The binder covers a surface of loops, helices and a short stretch of strand on a transcriptional repressor from Bacillota. This patch takes in the target's amino terminus, the end of a helix with its adjoining loop, and a border of charged side chains. The binder is an antibody Fv, and its VH and VL chains are each numbered sequentially. All structures and binding effects here are computed, and none has been tested by experiment.

The target sequence, possibly a single domain of the protein, is: MISLKDLKKKVKENGYKLTPQRKAILKVLIGHNKHFISAEDILKETIKIYPNLNITTIYRNLEILEDINMLHKTKDNNTALYCLICEESHHHHIICKICGKTEIIDFCPLKKFSDLVKEKNFILTDHKIELYGYCEDCKKDLNP

The starting design is: VH: QITLKESGPTLVKPTQTLTLTCTVSGFDMTKVNFHWIRQPPGKALEWLGVIWLNGDKEYNAAFMSRLTITKDNSKNQVVLTMNNMDPVDTATYYCARFDRLGNKMDYWGQGTLVTVSS VL: DIQMTQSPSSLSASVGDRVTITCKASQDIFRQVAWYQQKPGKAPKLLIYDIRRRNTGVPDRFSGSGYGTDFTFTISSLQPEDIATYFCQQEYEDPLTFGQGTKLEIK

Predicted complex (target, then binder):
């Protein structure tokens, strides 16, 4: 469960005003917690709460929220997708290719990779690992 | 072996303060939120409040003047205190954990029936 | 507060029947619904969360569907051990609220 109160506090603590538009966007993002969602789908749902929004306003707010570390962003076929950050363990995700359900893999193999990279005479500075598959429900739909 | 167990008095007189302790084991309690929920006999569940993993609290407005939720990580305990008990507060009281990573309230204690009568 | 209204309040069915229970939220809760089973004298047991996700160890005959304000819980083939009260819960905003329950009996 994510508290709207806590998200509003984080926005204010980072120096941003809590506009009605931004509040509506936060409500939609909470409603889709643990799922990646596109800016277009965020707009579609947000206009049910605040009708006079356009896609430009959505992108501006998503950029602000990403910059203050409230969103995780990824891509699927050149479409940017967004999800609320729920904890500090953000190294690795497994993403359902069908429904966008996301789970955190609480393991980082960085120490082992660092040792292997040193054997190649490199210094490891960064890594990016994303995992993809099918959640149990979508796996059932693929192979009924 | 994830467990939660509520303990405390089963009979309380009107106006007295109820203190219930939820003792937990089998998981890192600093990584989850804890909820208190009660169920009056034959009625729907009522949410009382939550204590977040960072110690922040949120209470149901209907009860907030009478509620305190605390936790002690060193004792593996979550404590509910409810002041000024009334016969209408007779209910089974549950503690439950909320797994934020899984986004689910997956483990509940067995519950403890608290009767408020003269 | 978000009100969760269940239908029906009680239900009698035979072993092997398909059972459907509905839950309506008083406002949009998007995906943030859960379903519980409660047997007499026992704590609630989580069956379904996030609309259709089964909790660990929950049999395949239990499923969920819906979105927004209208949600459905289904038992595809009723078993004798499924005698219980079933209820929905919204997980979207405080105070968390529960449906009044549907008492399921075997005929």

At the start, VH His35, Trp52 and Phe98 join VL Leu96 around target Met1, while VL Phe30, Arg31, Gln32 and Tyr92 gather at target Gly31. Each round mutates the template, meaning the best design so far, and is judged against it.

Once valine is put in place of VH Leu101 and arginine in place of VH Asn103, the predicted interaction is severely undermined. In the template, Leu101 rests on target Glu87 and hydrogen-bonds through its backbone to target Lys34. Asn103 lies against the same lysine and bonds to the backbone of target Met1. The variant cannot be placed reliably on the target. An arginine beside that lysine may be repelled, although either mutation could be responsible.

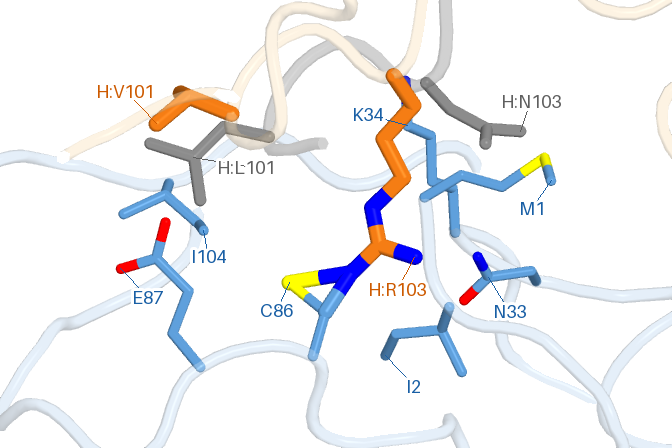
Arginine in place of VH Asn103 and valine in place of VH Leu101 are shown near target Met1, Lys34 and Glu87, with old side chains gray, new ones orange and target residues blue. Each close-up shows one of several predicted models, with close polar atoms joined by dashes; a bond that most other predictions lack is treated as absent in the text.

As long as it carries methionine in place of VH Phe98 and serine in place of VL Arg53, the binder is expected to underperform the template. Phe98 presses against target Met1, and Arg53 lies along target Lys101 despite their like charges. The new contacts are uncertain, but a flexible methionine may support Met1 less well than a flat ring does.

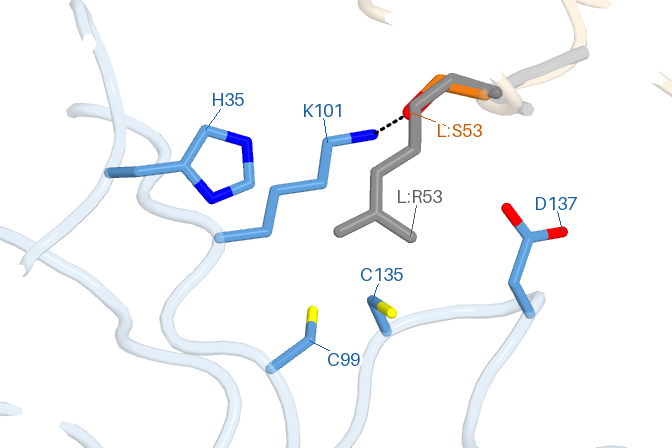
Serine in place of VL Arg53 is shown with target His35, Lys101 and Asp137.

For tyrosine in place of VL Arg52 and tryptophan in place of VL Glu91, the prediction is sharply reduced affinity. Arg52 only grazes target Cys99, Asp137 and Cys138, and Glu91 hardly reaches target Met1. Such light contacts do not explain the loss, and the variant has no dependable modeled position. The large rings may simply lack room.

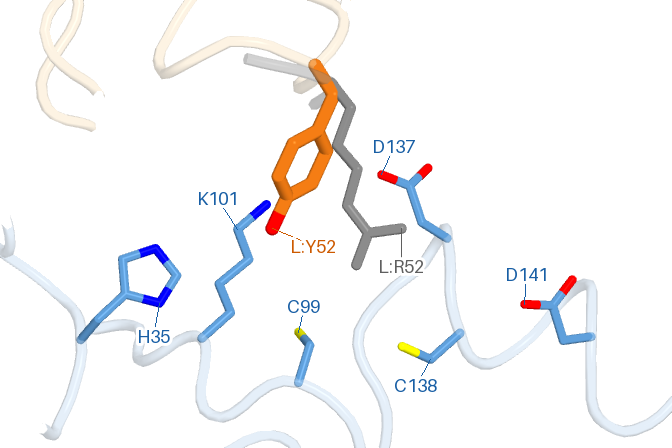
Tyrosine in place of VL Arg52 is shown with target Cys99, Asp137, Cys138 and Asp141.

The variant with isoleucine in place of VL Arg52 and aspartate in place of VL Tyr92 looks, in the model, like a far worse binder than the template. Arg52 is peripheral, but Tyr92 covers target Ile30 and Gly31 and hydrogen-bonds to the backbone of target Lys27. No clear binding arrangement emerges. A short, charged side chain on that nonpolar spot is the likelier cause, since a carboxylate is costly to remove from water.

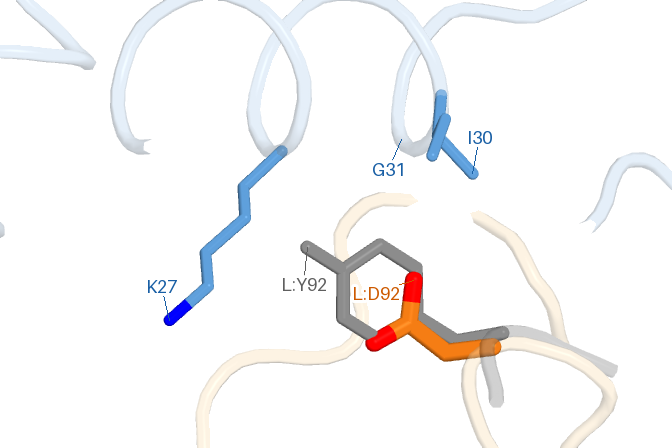
Aspartate in place of VL Tyr92 is overlaid on the template's pose beside target Lys27, Ile30 and Gly31.

With isoleucine in place of VH Met105 and serine in place of VL Arg53, computed binding comes out weaker than for the template. Met105 has no lasting contact with the target, so a branched replacement might act through the shape of its loop. Arg53 adjoins target Lys101, but the variant's placement is too uncertain to show what serine does there.

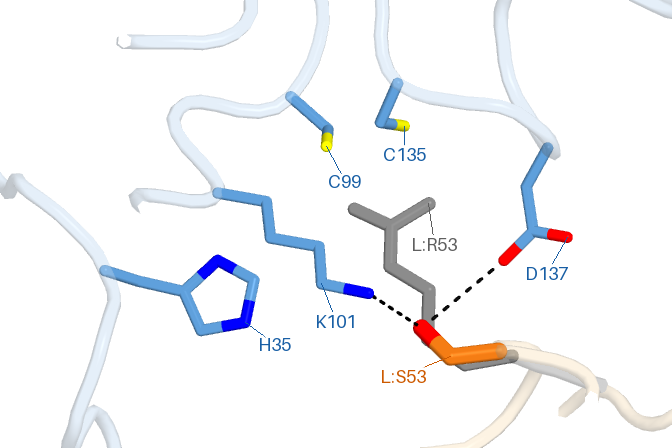
Serine in place of VL Arg53 is shown among target Cys99, Lys101, Cys135 and Asp137.

Once arginine stands in place of VH Gly102 and leucine in place of VL Tyr92, the predicted interaction is preserved at about the template's level. Gly102 skims target Lys101, whereas the arginine skims target Glu103. Leucine gives up the tyrosine's contacts with target Lys27 and Gly31 but still covers Ile30, and VL Phe30 gains contact with target Lys27 and His32. Nonpolar cover may therefore matter more here than the hydrogen bond. The starting design remains the template.

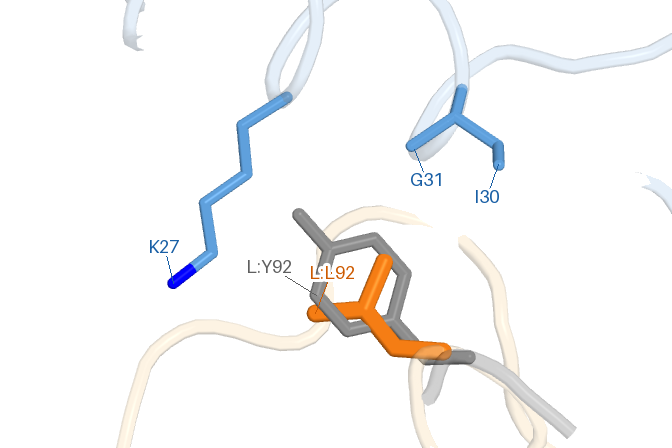
Leucine in place of VL Tyr92 is shown with target Lys27, Ile30 and Gly31.

As long as aspartate in place of VH Glu58 and isoleucine in place of VL Glu91 are included, the binder is expected to outbind the template. The aspartate loses a glancing contact with target Lys5, and the isoleucine, like its predecessor, only brushes target Met1. The contacts do not account for the gain, though removing a charge near Met1 without adding tryptophan's bulk may help. Both mutations enter the template.

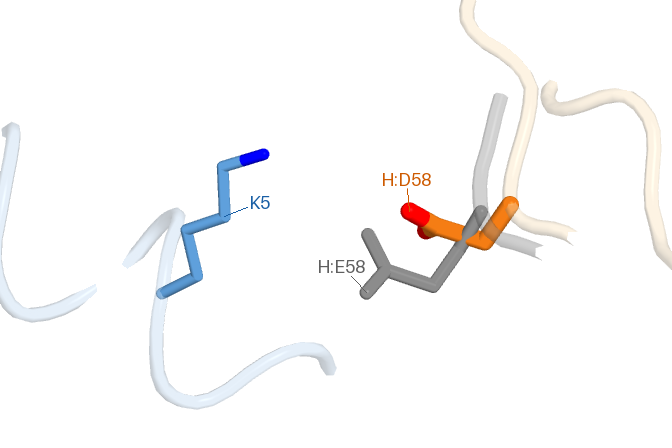
Aspartate in place of VH Glu58 is shown with target Lys5.

For isoleucine in place of VH Trp52 and arginine in place of VH Phe98, the prediction is reduced affinity. Both rings originally lie against target Met1, and the tryptophan also meets target Ser3. The isoleucine makes no persistent contact, and the arginine just reaches target Ile2. VH His35, VH Asn103 and VL Leu96 also lose hold of Met1. A new salt bridge from VH Arg100 to target Asp106 apparently cannot make up for dismantling this pocket.

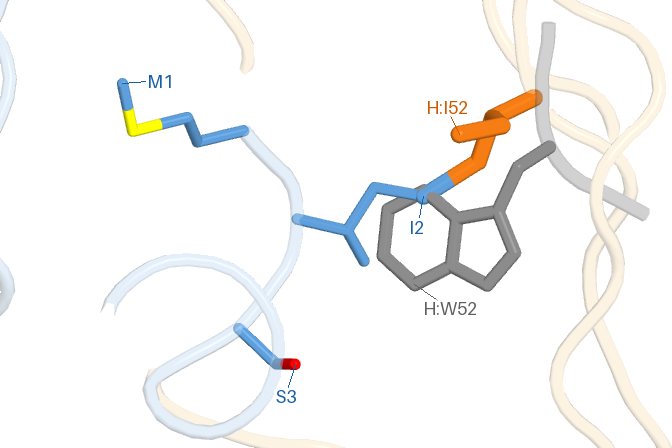
Isoleucine in place of VH Trp52 is shown with target Met1, Ile2 and Ser3.

The variant with glutamine in place of VL Phe30 and threonine in place of VL Arg31 is modeled as a much poorer binder than the template. Phe30 spans target Val28, Gly31 and Glu45. Arg31 bonds backbone to backbone with Gly31, lies along target His32 and His35, and hydrogen-bonds to the latter. The variant finds no convincing fit. Glycine leaves the helix surface exposed, and the smaller replacements probably cover this region poorly.

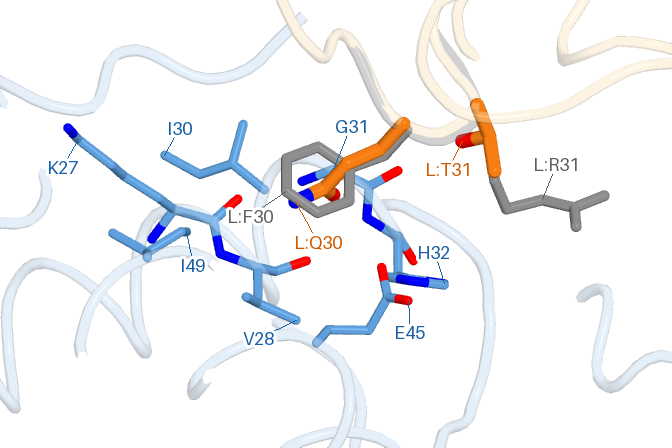
Glutamine in place of VL Phe30 and threonine in place of VL Arg31 are overlaid on the template's pose near target Val28, Gly31, His32 and Glu45.

With asparagine in place of VL Tyr49 and lysine in place of VL Arg54, predicted binding comes out about equal to the template's. Tyr49 grazes target Lys101, and Arg54 sits near the like charge of target Lys140. Neither replacement engages the target consistently, which suggests that little is at stake at this edge. Neither is kept.

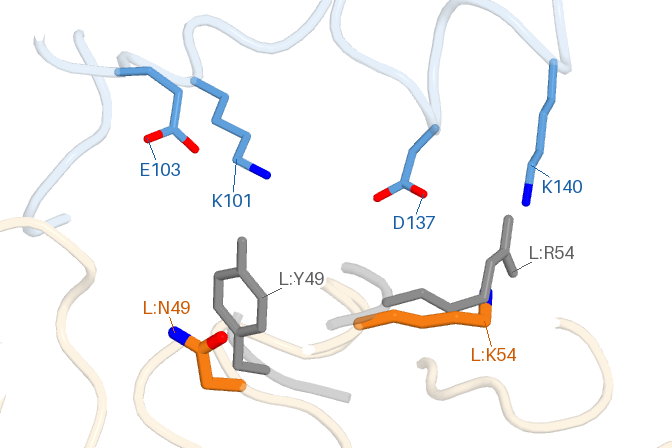
Lysine in place of VL Arg54 and asparagine in place of VL Tyr49 are shown with target Lys101, Glu103, Asp137 and Lys140.

Once valine is put in place of VH Arg100 and asparagine in place of VL Arg54, the modeled interaction is essentially preserved. In the current template, Arg100 bonds through its backbone to target Lys34, while valine only brushes target Lys34 and Cys86. The asparagine removes a positive charge near target Lys140. A small loss and a small gain may cancel, and the template is unchanged.

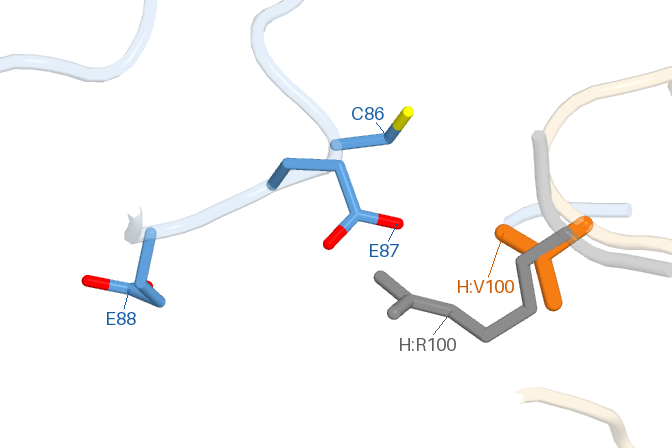
Valine in place of VH Arg100 is shown with target Cys86, Glu87 and Glu88.

As long as it has lysine in place of VH Arg100 and aspartate in place of VL Tyr92, the binder is expected to fall far short of the template. The original residues meet target Lys34 and the patch around target Ile30, respectively, and their replacements cannot be located with confidence. Lysine conserves the charge at a position that tolerates valine, so suspicion again falls on the aspartate, although it is never tested alone.

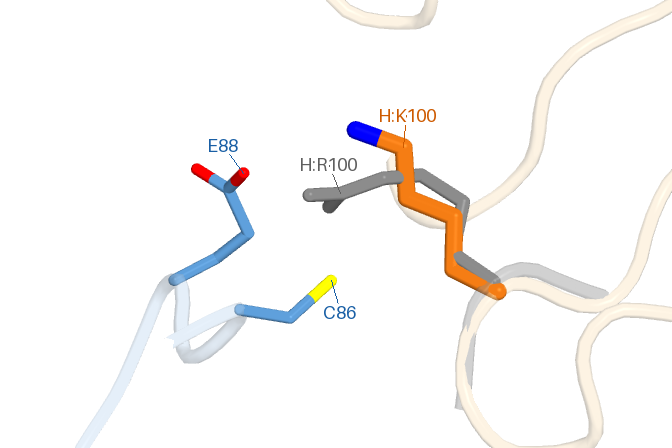
Lysine in place of VH Arg100 is overlaid on the template's pose near target Cys86 and Glu88.

With glutamine in place of VH Arg100 and serine in place of VL Arg53, computed binding comes out stronger than for the template. Glutamine exchanges the bond to target Lys34 for one to the backbone of target Met1. Arg53 forms a salt bridge with target Asp137 but also presses its charge against target Lys101, whereas neutral serine hydrogen-bonds to both. The same serine appears in two earlier losses, so those may reflect its partner mutations or the older template. Both mutations are carried forward.

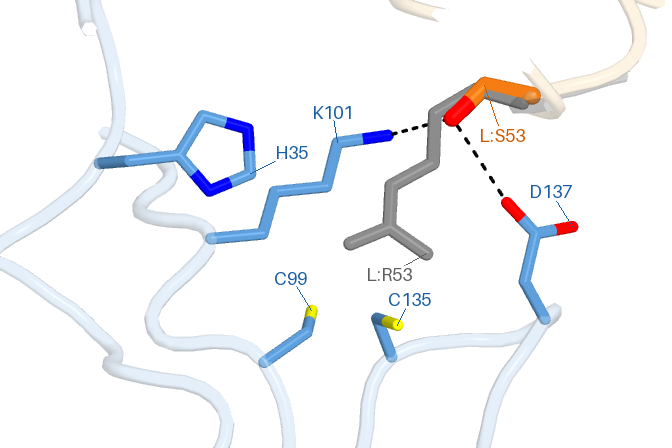
Serine in place of VL Arg53 is shown beside target Lys101, Cys135 and Asp137.

For asparagine in place of both VH Leu101 and VL Asp94, the prediction is enhanced affinity. VH residue 101 leaves target Lys34 and Glu87 to settle against target Ile104, while VL residue 94 stays at the fringe of target Met1. The gain could come from the new packing or from removing another charge near Met1. Both asparagines join the template.

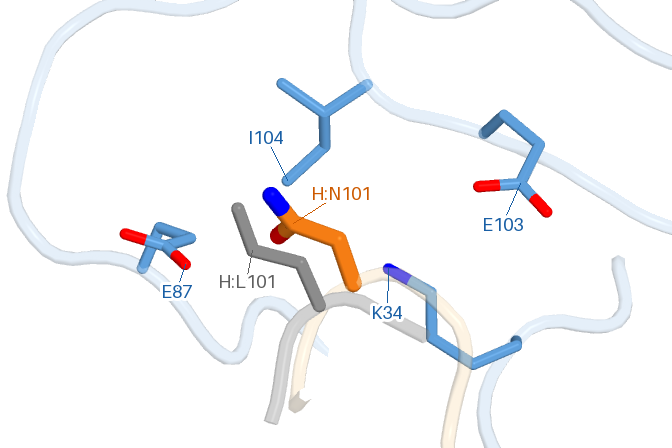
Asparagine in place of VH Leu101 is shown with target Lys34, Glu87 and Ile104.

The variant with glutamine in place of VH Asp58 and aspartate in place of VH Gln100 looks, by computation, like a worse binder than the template. Asp58 by now forms a salt bridge with target Lys5, which glutamine forfeits. Asp100 keeps the bond to target Met1 and adds a backbone bond to target Lys34, but VH His35 and Asn103 lose their contacts with Met1. Either the missing charge pair or the loosened pocket could explain the decline.

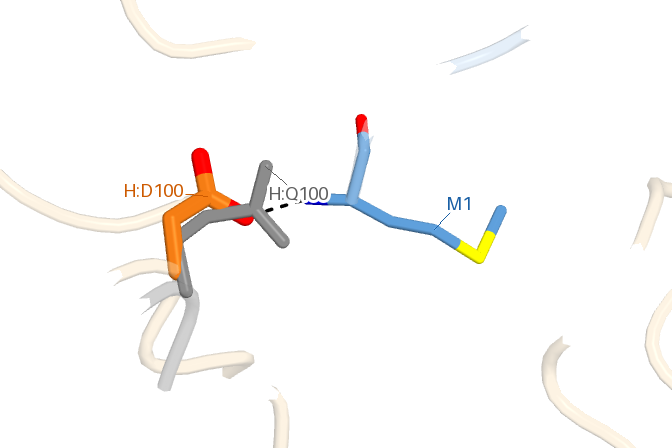
Aspartate in place of VH Gln100 is shown with target Met1.

With glutamine in place of VH Asn103 and valine in place of VL Leu96, predicted binding comes out weaker than for the template. Glutamine retains the hydrogen bonds to target Met1 and Asn33, and valine still touches Met1, yet VH His35 loses its contact with that methionine. Lengthening one side chain and shortening the other may distort a close fit.

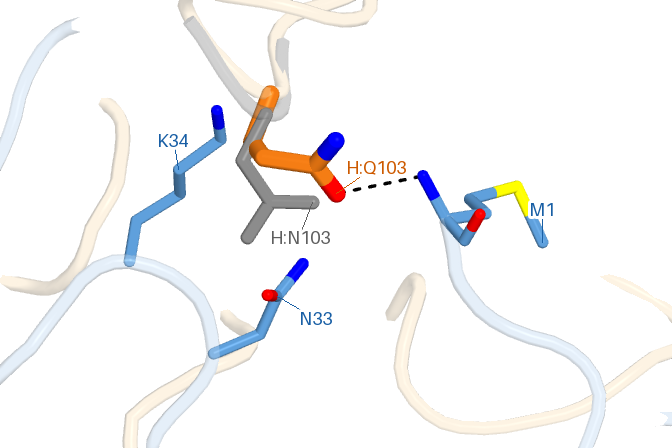
Glutamine in place of VH Asn103 is shown with target Met1, Asn33 and Lys34.

The best design overall carries VH Asp58, Gln100 and Asn101 together with VL Ser53, Ile91 and Asn94. It is predicted to bind far better than the starting design, with moderate confidence in the modeled interface.

Its sequence is: VH: QITLKESGPTLVKPTQTLTLTCTVSGFDMTKVNFHWIRQPPGKALEWLGVIWLNGDKDYNAAFMSRLTITKDNSKNQVVLTMNNMDPVDTATYYCARFDQNGNKMDYWGQGTLVTVSS VL: DIQMTQSPSSLSASVGDRVTITCKASQDIFRQVAWYQQKPGKAPKLLIYDIRSRNTGVPDRFSGSGYGTDFTFTISSLQPEDIATYFCQQIYENPLTFGQGTKLEIK

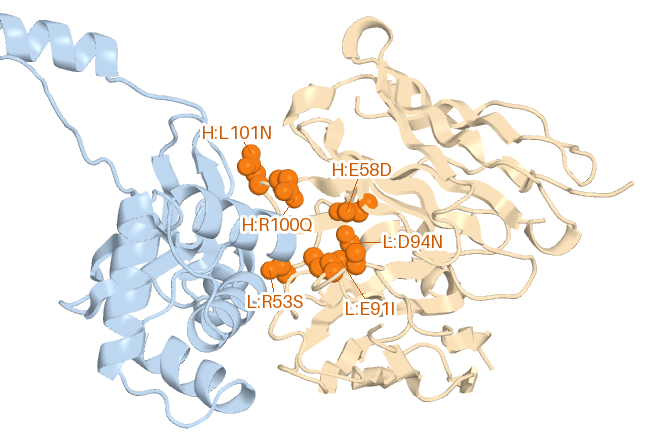
The whole final complex is shown with the target pale blue, the binder pale orange and the side chains that differ from the start as orange spheres.

The predictions favor a binder that encloses target Met1 and covers the helix end at target Gly31, although paired mutations leave each residue's role an inference. Around Met1, they favor rings at VH 35, 52 and 98, leucine at VL 96, and neutral hydrogen-bonding amides, namely glutamine at VH 100 and asparagine at VH 103. Uncharged side chains of moderate size suit VL 91 and 94, and asparagine suits VH 101. At the helix end, the preference is for phenylalanine at VL 30, arginine at VL 31, and tyrosine or leucine at VL 92. Along the charged border, it is for aspartate at VH 58 facing target Lys5 and a small polar residue at VL 53 between target Lys101 and Asp137. The predictions disfavor stripping rings from the Met1 pocket, adding charge or bulk around it, shrinking VL 30 and 31 together, and setting a carboxylate against target Ile30.